Side-chain substitutions in a minibinder against a CHC2-type zinc finger protein

The target was a zinc finger CHC2-type domain-containing protein from Burkholderiales.

Target sequence: MGDFIRDQLPEPLSYFESQGLKLSPRGKWRTTECKFHSGSDSMRINTTSGAWVCMSCAAKGGDVLAYHMAANCLDFISAAKDLGAWQDDGKPGKHHRPKPLPATEAIRVLAFESNLTAIAAANLAHGVVLSNKDRARLLVAAGRIQHVAEVFA

Starting binder sequence: GDHDYALRATEIFTPAQAELAVAALKRRIREAGFAIDTMERLPVPDPERPADQAFFFSLHSVADPERRYHAFMDLEVMDGDLEASLEVRRVN

A model of the two together, with the target as the first chain:
């Protein structure tokens, strides 16, 4: 058991540069490549919040943790450990209750991934065949939703 | 590199005019011949900068409804002004 410590997440600019992304030189929102559909300049990244959105494939997330989860196909705890934002609960903390995912973050994840799933379903209903990339993204969405369900079970 | 944007705009407002800025840039989208299908606020929780906002849009061309576009709107306070920018790009 352990706790997610948001203040231990890396600074957004440092994180995205550490992932090998070349960011445009100016502004709070920077342009870079999208690794989710191999776009060269469609990704927008917020250097203050770590939020990200692709203008081409609509992949998006609210912070660097969400990006790390999506880019590496990791669950929440694994991504938080990778980023140094997970503290094991082997001792009393300032809060004796483990809080692996705040409810507001969980609601944001569910809303985002559910909408992406609904769009994919609508495309299937109109006869659009899912690409390998689309299927991979849906598996990530399902994993994220399943993880939220496990956290609150 | 430089990419073909269907629309790019930047307008200057005061920080108190955030709602006016959003309305003005939505009008620019419609005047350019696009219809707004969806609009989503990108959550950027910064209580010290409440006028900073960003939105992601799905659009279609009014003249050719099969042509789909995305838009990114960014409102950012810079040097006491609210800089409101808009980019529209075709979905591939």
């Amino acid at each position: 058991m352990g706790d997610f410590i948001r203040d231990q997440l890396p600074e957004p600019l440092s994180y995205f540069e550490s992932q090998g992304l070349k960011l445009s030189p100016r502004g709070k929102w920077r342009t870079t490549e999208c690794k989710f559909h191999s776009g060269s300049d469609s990704m927008r990244i917020n250097t203050t919040s770590g939020a990200w959105v692709c203008m081409s494939c609509a992949a998006k997330g609210g912070d660097v943790l969400a990006y790390h989860m999506a880019a590496n196909c990791l669950d929440f705890i694994s991504a938080a450990k990778d980023l140094g934002a997970w503290q094991d609960d082997g001792k009393p903390g300032k809060h004796h209750r483990p809080k692996p995912l705040p409810a507001t973050e969980a609601i944001r994840v569910l809303a985002f991934e559910s909408n992406l799933t609904a769009i994919a379903a609508a495309n299937l209903a109109h006869g659009v065949v899912l690409s390998n990339k689309d299927r991979a993204r849906l598996l990530v969405a399902a994993g994220r939703i399943q993880h939220v369900a496990e956290v609150f079970a | 590199g430089d990419h073909d944007y269907a629309l790019r705009a930047t307008e200057i407002f005061t920080p108190a005019q955030a709602e006016l800025a959003v309305a003005a840039l939505k009008r620019r989208i419609r005047e350019a011949g696009f219809a707004i299908d969806t609009m989503e606020r990108l959550p950027v929780p910064d209580p010290e900068r409440p006028a900073d906002q960003a939105f992601f849009f799905s659009l279609h061309s009014v003249a050719d409804p099969e042509r789909r576009y995305h838009a990114f709107m960014d409102l950012e306070v810079m040097d006491g002004d609210l800089e409101a920018s808009l980019e529209v790009r075709r979905v591939n």

All structures and effects on binding described here were predicted by computation, and none was measured in the laboratory.

The first mutant carried R89I, in strand 5 of the binder. R89 formed a salt bridge and a backbone hydrogen bond with target D41 and lay against target M55, but it also sat near the positive charge of target R44. The substitution was predicted to improve binding. I89 rested on target M55 and S56, and elsewhere binder V44 came into contact with target W29. A nonpolar neighbor for the methionine, together with relief of the charge repulsion, probably outweighed the lost polar bonds. This mutant became the baseline, the design on which further substitutions were made and against which they were judged.

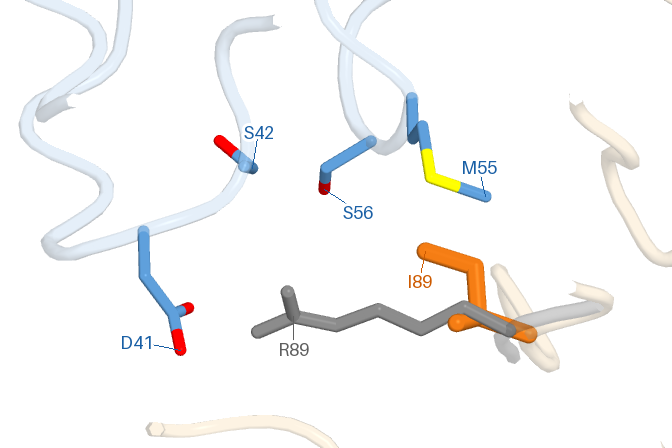
R89I with target D41, S42, M55 and S56, showing the old side chain in gray, the new one in orange and the target's residues in blue. The close-ups each come from a single predicted structure, whose polar contacts are dashed; some don't hold up in repeat predictions, and the text doesn't count them.

A54I altered strand 3, where the methyl group of the binder's alanine lay against target W29. Predicted affinity fell sharply, and the substitution was discarded. The mutant could not be placed reliably on the target, so its contacts were unknown. A reasonable inference was that the tryptophan ring sat too close to the strand to leave room for isoleucine.

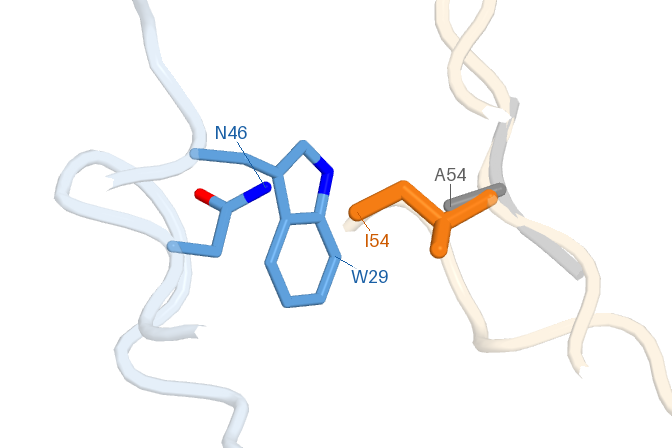
A54I with target W29 and N46, the mutant superimposed on the baseline pose.

In strand 4, E76Y replaced a glutamate that touched target G27 and K28 and made a hydrogen bond to the backbone of that lysine. The mutant was predicted to bind worse. Y76 still touched target K28, but the hydrogen bond was gone, the binder shifted, and its V44 parted from target W29. The rigid aromatic side chain apparently could not reproduce the carboxylate's hold on this target loop.

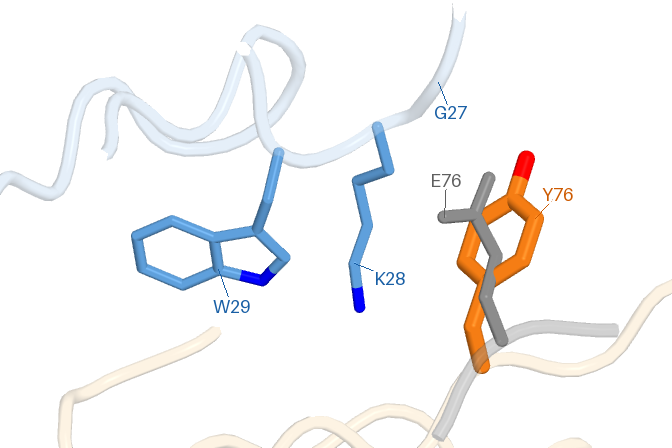
E76Y beside target G27, K28 and W29.

E87Y exchanged another glutamate for tyrosine, this time in strand 5, where E87 formed a salt bridge with target R44 and contacted target M55. The predicted effect was negative. Y87 lay against both residues but had no charge to pair with the arginine, and the contact between binder V44 and target W29 again disappeared. Aromatic packing seemed a poor replacement for the ion pair.

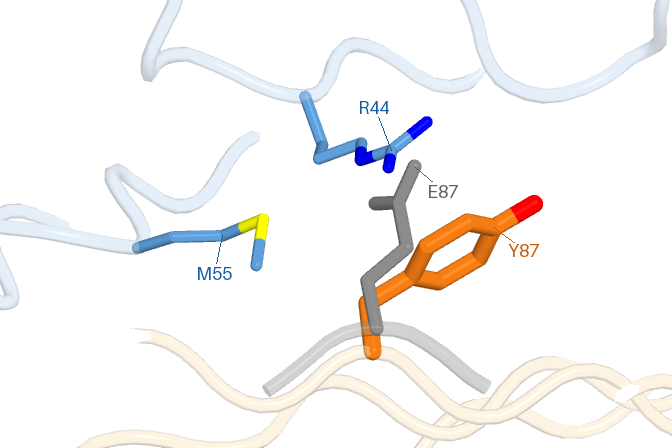
E87Y with target R44 and M55.

The substitution F72W enlarged a strand 4 residue that sat among target W29, R44, V53 and M55. Predicted affinity stayed about the same. W72 kept the same partners, while binder P45 gained a contact with target T48, binder V44 left target W29 and binder E87 left target M55. The site appeared to accept either aromatic ring with some adjustment nearby, and the baseline kept its phenylalanine.

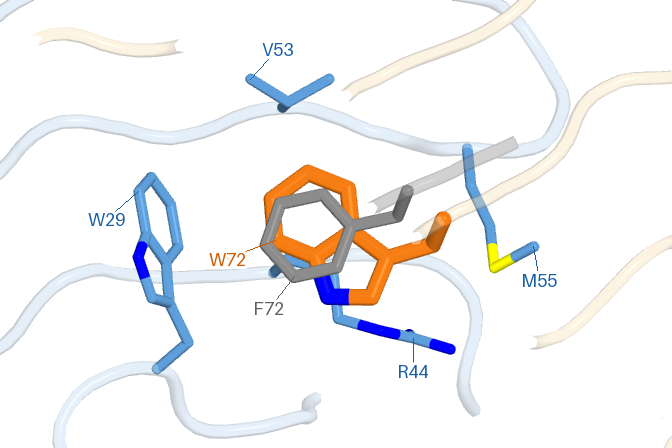
F72W among target W29, R44, V53 and M55.

Near the binder's N terminus, D2E lengthened an acidic loop residue. D2 touched and hydrogen-bonded to target S40 and made a backbone hydrogen bond with target D41, whose negative charge lay close to its own. The predicted effect was neutral, and the substitution was not retained. E2 only grazed target D41. Either the original contacts were worth little, or their loss was offset by weaker repulsion between the two acids.

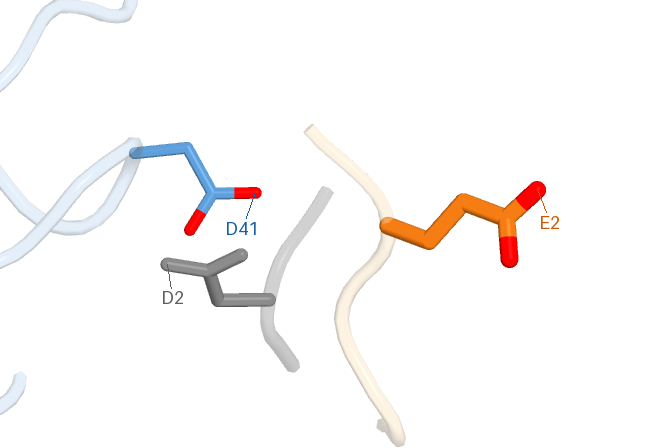
D2E near target D41, with the baseline binder superimposed on the mutant's pose.

I89T returned to position 89, where the baseline's isoleucine rested on target M55 and S56. The modelled interface deteriorated. T89 made only a glancing contact with the methionine, and binder V44 and E87 lost their contacts with target W29 and M55, respectively. New contacts from binder P45 to target S49 and from binder H70 to target A58 did not compensate. Threonine is branched like isoleucine but smaller and more polar, which suggested that this position needed enough nonpolar surface to cover the methionine.

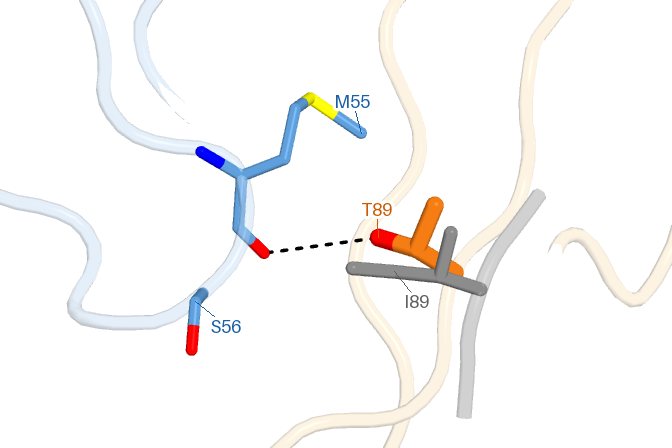
I89T with target M55 and S56.

A54M put a long, unbranched side chain in place of the binder alanine that faced target W29. This mutant was predicted to bind far worse than the baseline, and no dependable arrangement of the complex emerged. Methionine can often bend into spaces that exclude isoleucine, so the result pointed to volume, more than branching, as the likely difficulty.

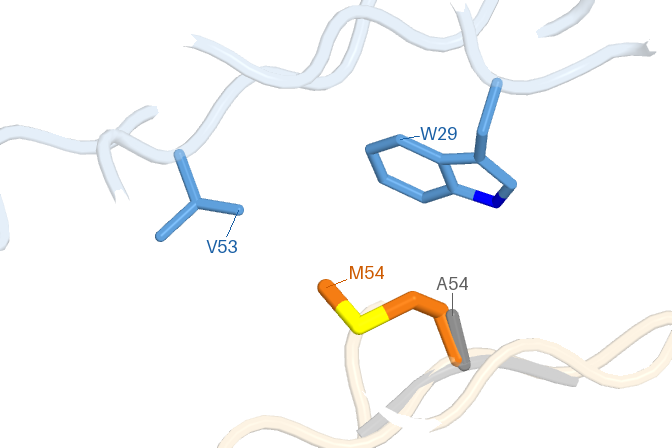
A54M with target W29 and V53, the mutant overlaid on the baseline pose.

With A54V, the same alanine against target W29 gained just two methyl groups. The predicted effect was strongly negative, and once more the binding mode was uncertain. Three larger hydrophobic residues had now behaved alike, as would be expected if the tryptophan needed a shallow hollow on the binder's sheet. A small side chain can matter for the space it leaves, and A54 stayed in the baseline.

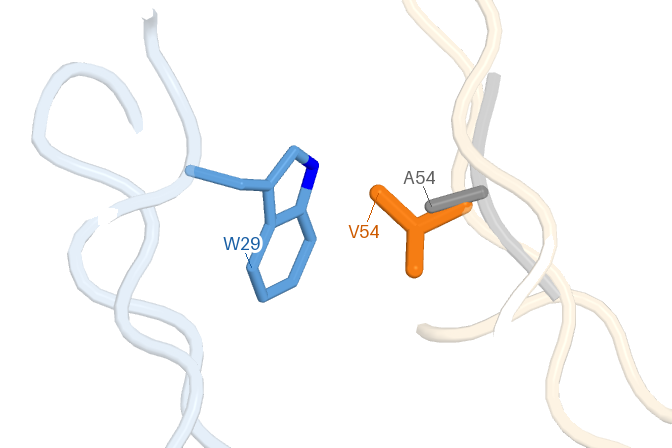
A54V facing target W29, the mutant overlaid on the baseline pose.

V44L changed a binder loop residue that touched target W29 and N46. The mutant was predicted to bind about as well as the baseline and was not carried forward. L44 had no consistent contact with the target. Because the valine's packing could be lost without evident cost, hydrophobic contact from this position probably contributed little.

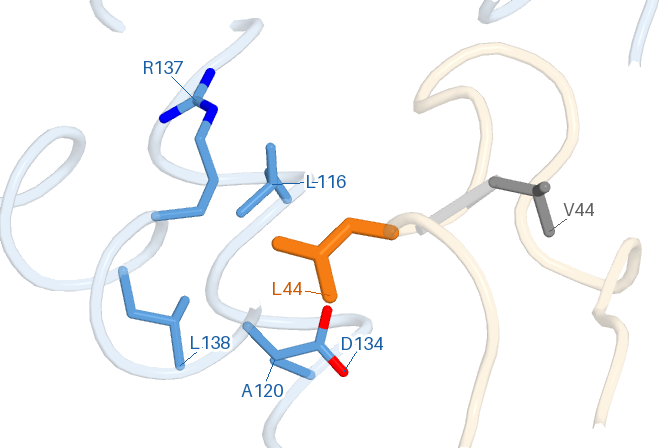
V44L with target L116, A120, D134, R137 and L138, the baseline binder superimposed on the mutant's pose.

E87D removed one methylene group from the strand 5 glutamate that paired with target R44 and leaned on target M55. Predicted affinity rose. D87 preserved both interactions, and the only change in contacts elsewhere was that binder F56 no longer touched target A58. The contacts alone did not explain the gain, although a shorter acid might hold the salt bridge with less loss of conformational freedom. Taken with E87Y, the result suggested that both charge and length mattered here. The baseline now carried R89I/E87D.

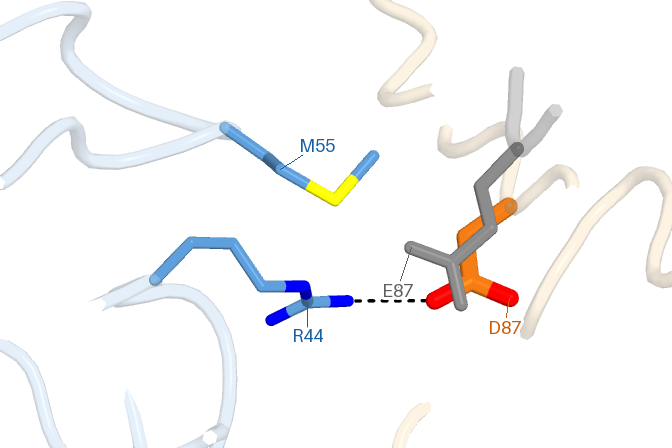
E87D beside target R44 and M55.

The next mutant carried H70Y in strand 4. The binder's histidine lay against target M55 and formed a hydrogen bond to its backbone. The substitution was predicted to impair binding. Y70 spread over target M55, S56 and A58, but the hydrogen bond disappeared and binder I89 lost contact with target S56. The larger ring probably gave up a specific polar interaction and disturbed its neighbor, a cost that touching more of the target did not repay.

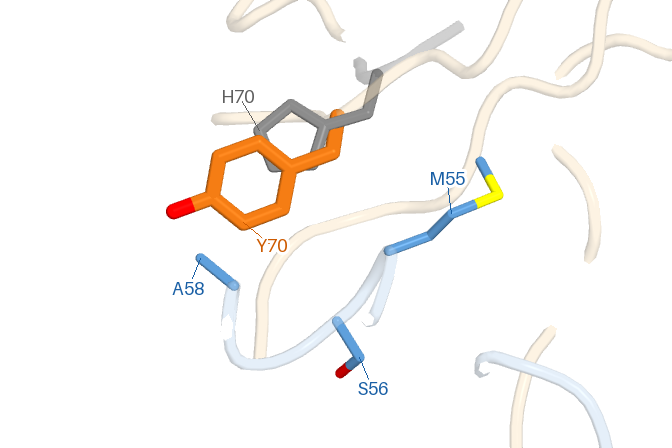
H70Y with target M55, S56 and A58.

F57L replaced a phenylalanine in strand 3 that had no persistent contact with the target. The modelled interface was essentially unchanged, and L57 likewise found no regular partner. Side chains along a strand point to alternate faces of the sheet, so with binder F56 directed at the target, position 57 probably faced away. The baseline retained F57.

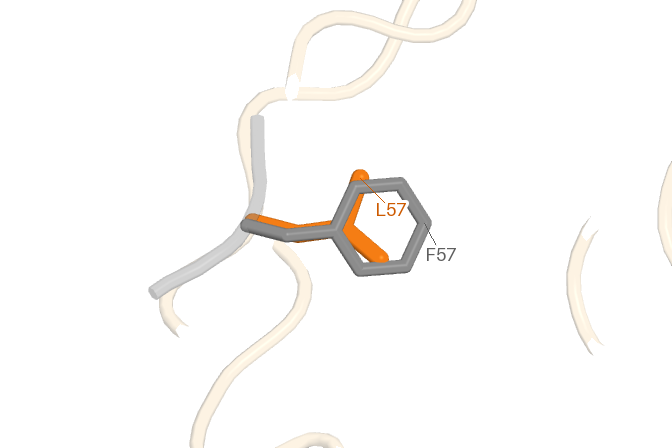
F57L, with no target residue near enough to be shown.

At the adjacent binder position, F56Q put a polar amide in place of a ring that lay on target V53 and M55. Predicted affinity fell. Q56 merely brushed target V53, C54 and M55. The valine and methionine side chains offered a nonpolar surface, which a broad phenyl ring presumably covered better than a flexible glutamine that is costly to remove from water.

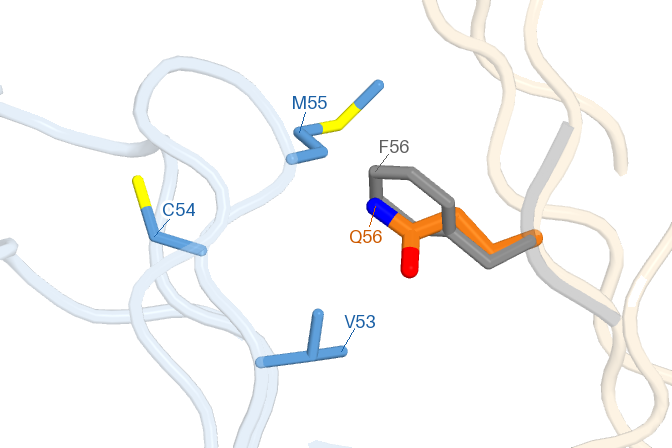
F56Q near target V53, C54 and M55.

V44D introduced a charge at the binder loop position where valine, in the current baseline, touched target W29. This mutant was predicted to bind better. D44 gave up the tryptophan contact, settled against target K28 to form a salt bridge, and made a hydrogen bond to target N46. These polar partners were the likely source of the gain, since neither a valine nor a leucine side chain could bond with them. The substitution was kept, making the baseline R89I/E87D/V44D.

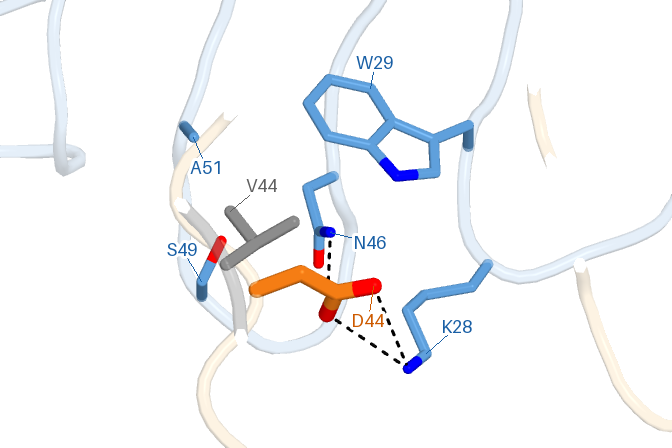
V44D among target K28, W29, N46, S49 and A51.

D52E extended another binder loop aspartate, one that already formed a salt bridge with target K28. There was no appreciable change in predicted affinity. E52 kept the salt bridge and added packing against the lysine. Binder E76 also gained a hydrogen bond to the backbone of target W29, and the positive charge of binder R49 was no longer close to target K28. The contacts did not reveal why these apparently favorable changes brought no benefit, and D52 remained in place.

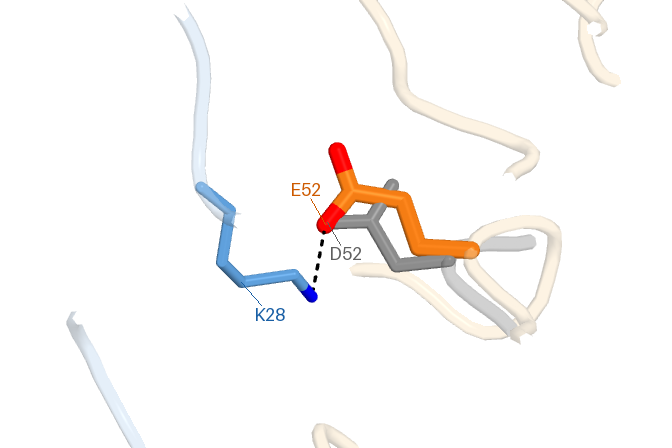
D52E beside target K28.

H70T placed a small hydroxyl-bearing residue where the binder's histidine touched target M55 and hydrogen-bonded to its backbone. The substitution was predicted neither to improve nor to impair binding, and it was not adopted. T70 lost the packing but kept the hydrogen bond. Tyrosine had done the reverse and fared worse, so the hydrogen bond appeared to be the more valuable of the histidine's two roles.

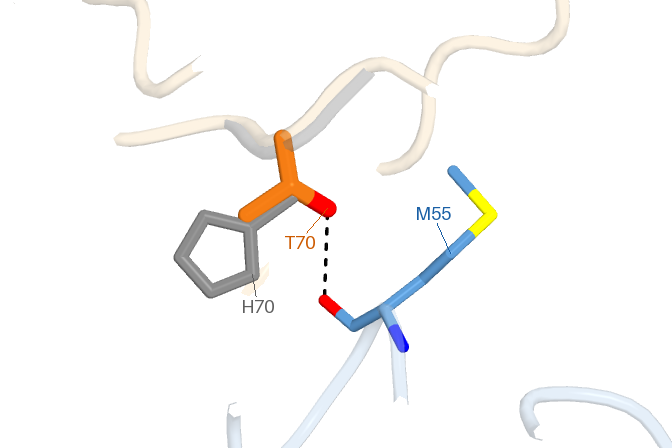
H70T with target M55, the baseline binder overlaid on the mutant's pose.

The best design of the series was therefore V44D/E87D/R89I. It was predicted to bind far better than the starting binder, and its interface was modelled with confidence.

Final binder sequence: GDHDYALRATEIFTPAQAELAVAALKRRIREAGFAIDTMERLPDPDPERPADQAFFFSLHSVADPERRYHAFMDLEVMDGDLEASLDVIRVN

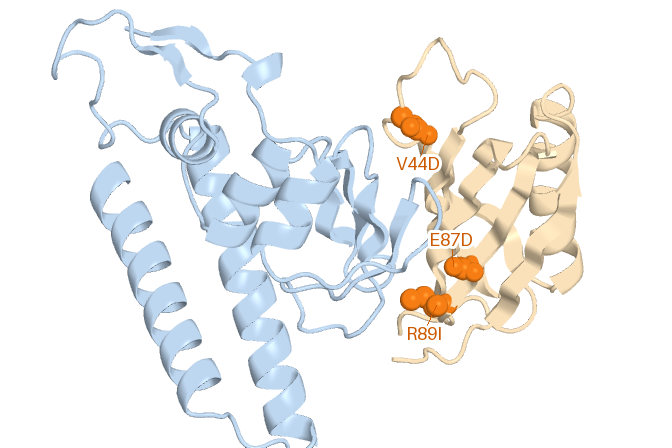
The whole final complex, with the target in pale blue, the binder in pale orange and the side chains that differ from the start as orange spheres.

Overall, the predictions favored a binder sheet fitted closely to the nonpolar surface formed by target W29, V53 and M55. On the binder, this meant alanine at position 54 to leave room for the tryptophan, phenylalanine at 56, an aromatic ring at 72, where phenylalanine and tryptophan served about equally, and isoleucine at 89. Around that center they favored specific polar partners: aspartate at 44 for target K28 and N46, aspartate at 87 for target R44, glutamate at 76 for the backbone of target K28, and histidine or threonine at 70 for the backbone of target M55.

Binder positions 2, 52 and 57 tolerated the conservative substitutions tried there. The predictions weighed most heavily against enlarging binder A54. They also disfavored the polar residues tried at 56 and 89, and tyrosine at 70, 76 or 87, where in each case the ring came at the cost of a hydrogen bond or a salt bridge.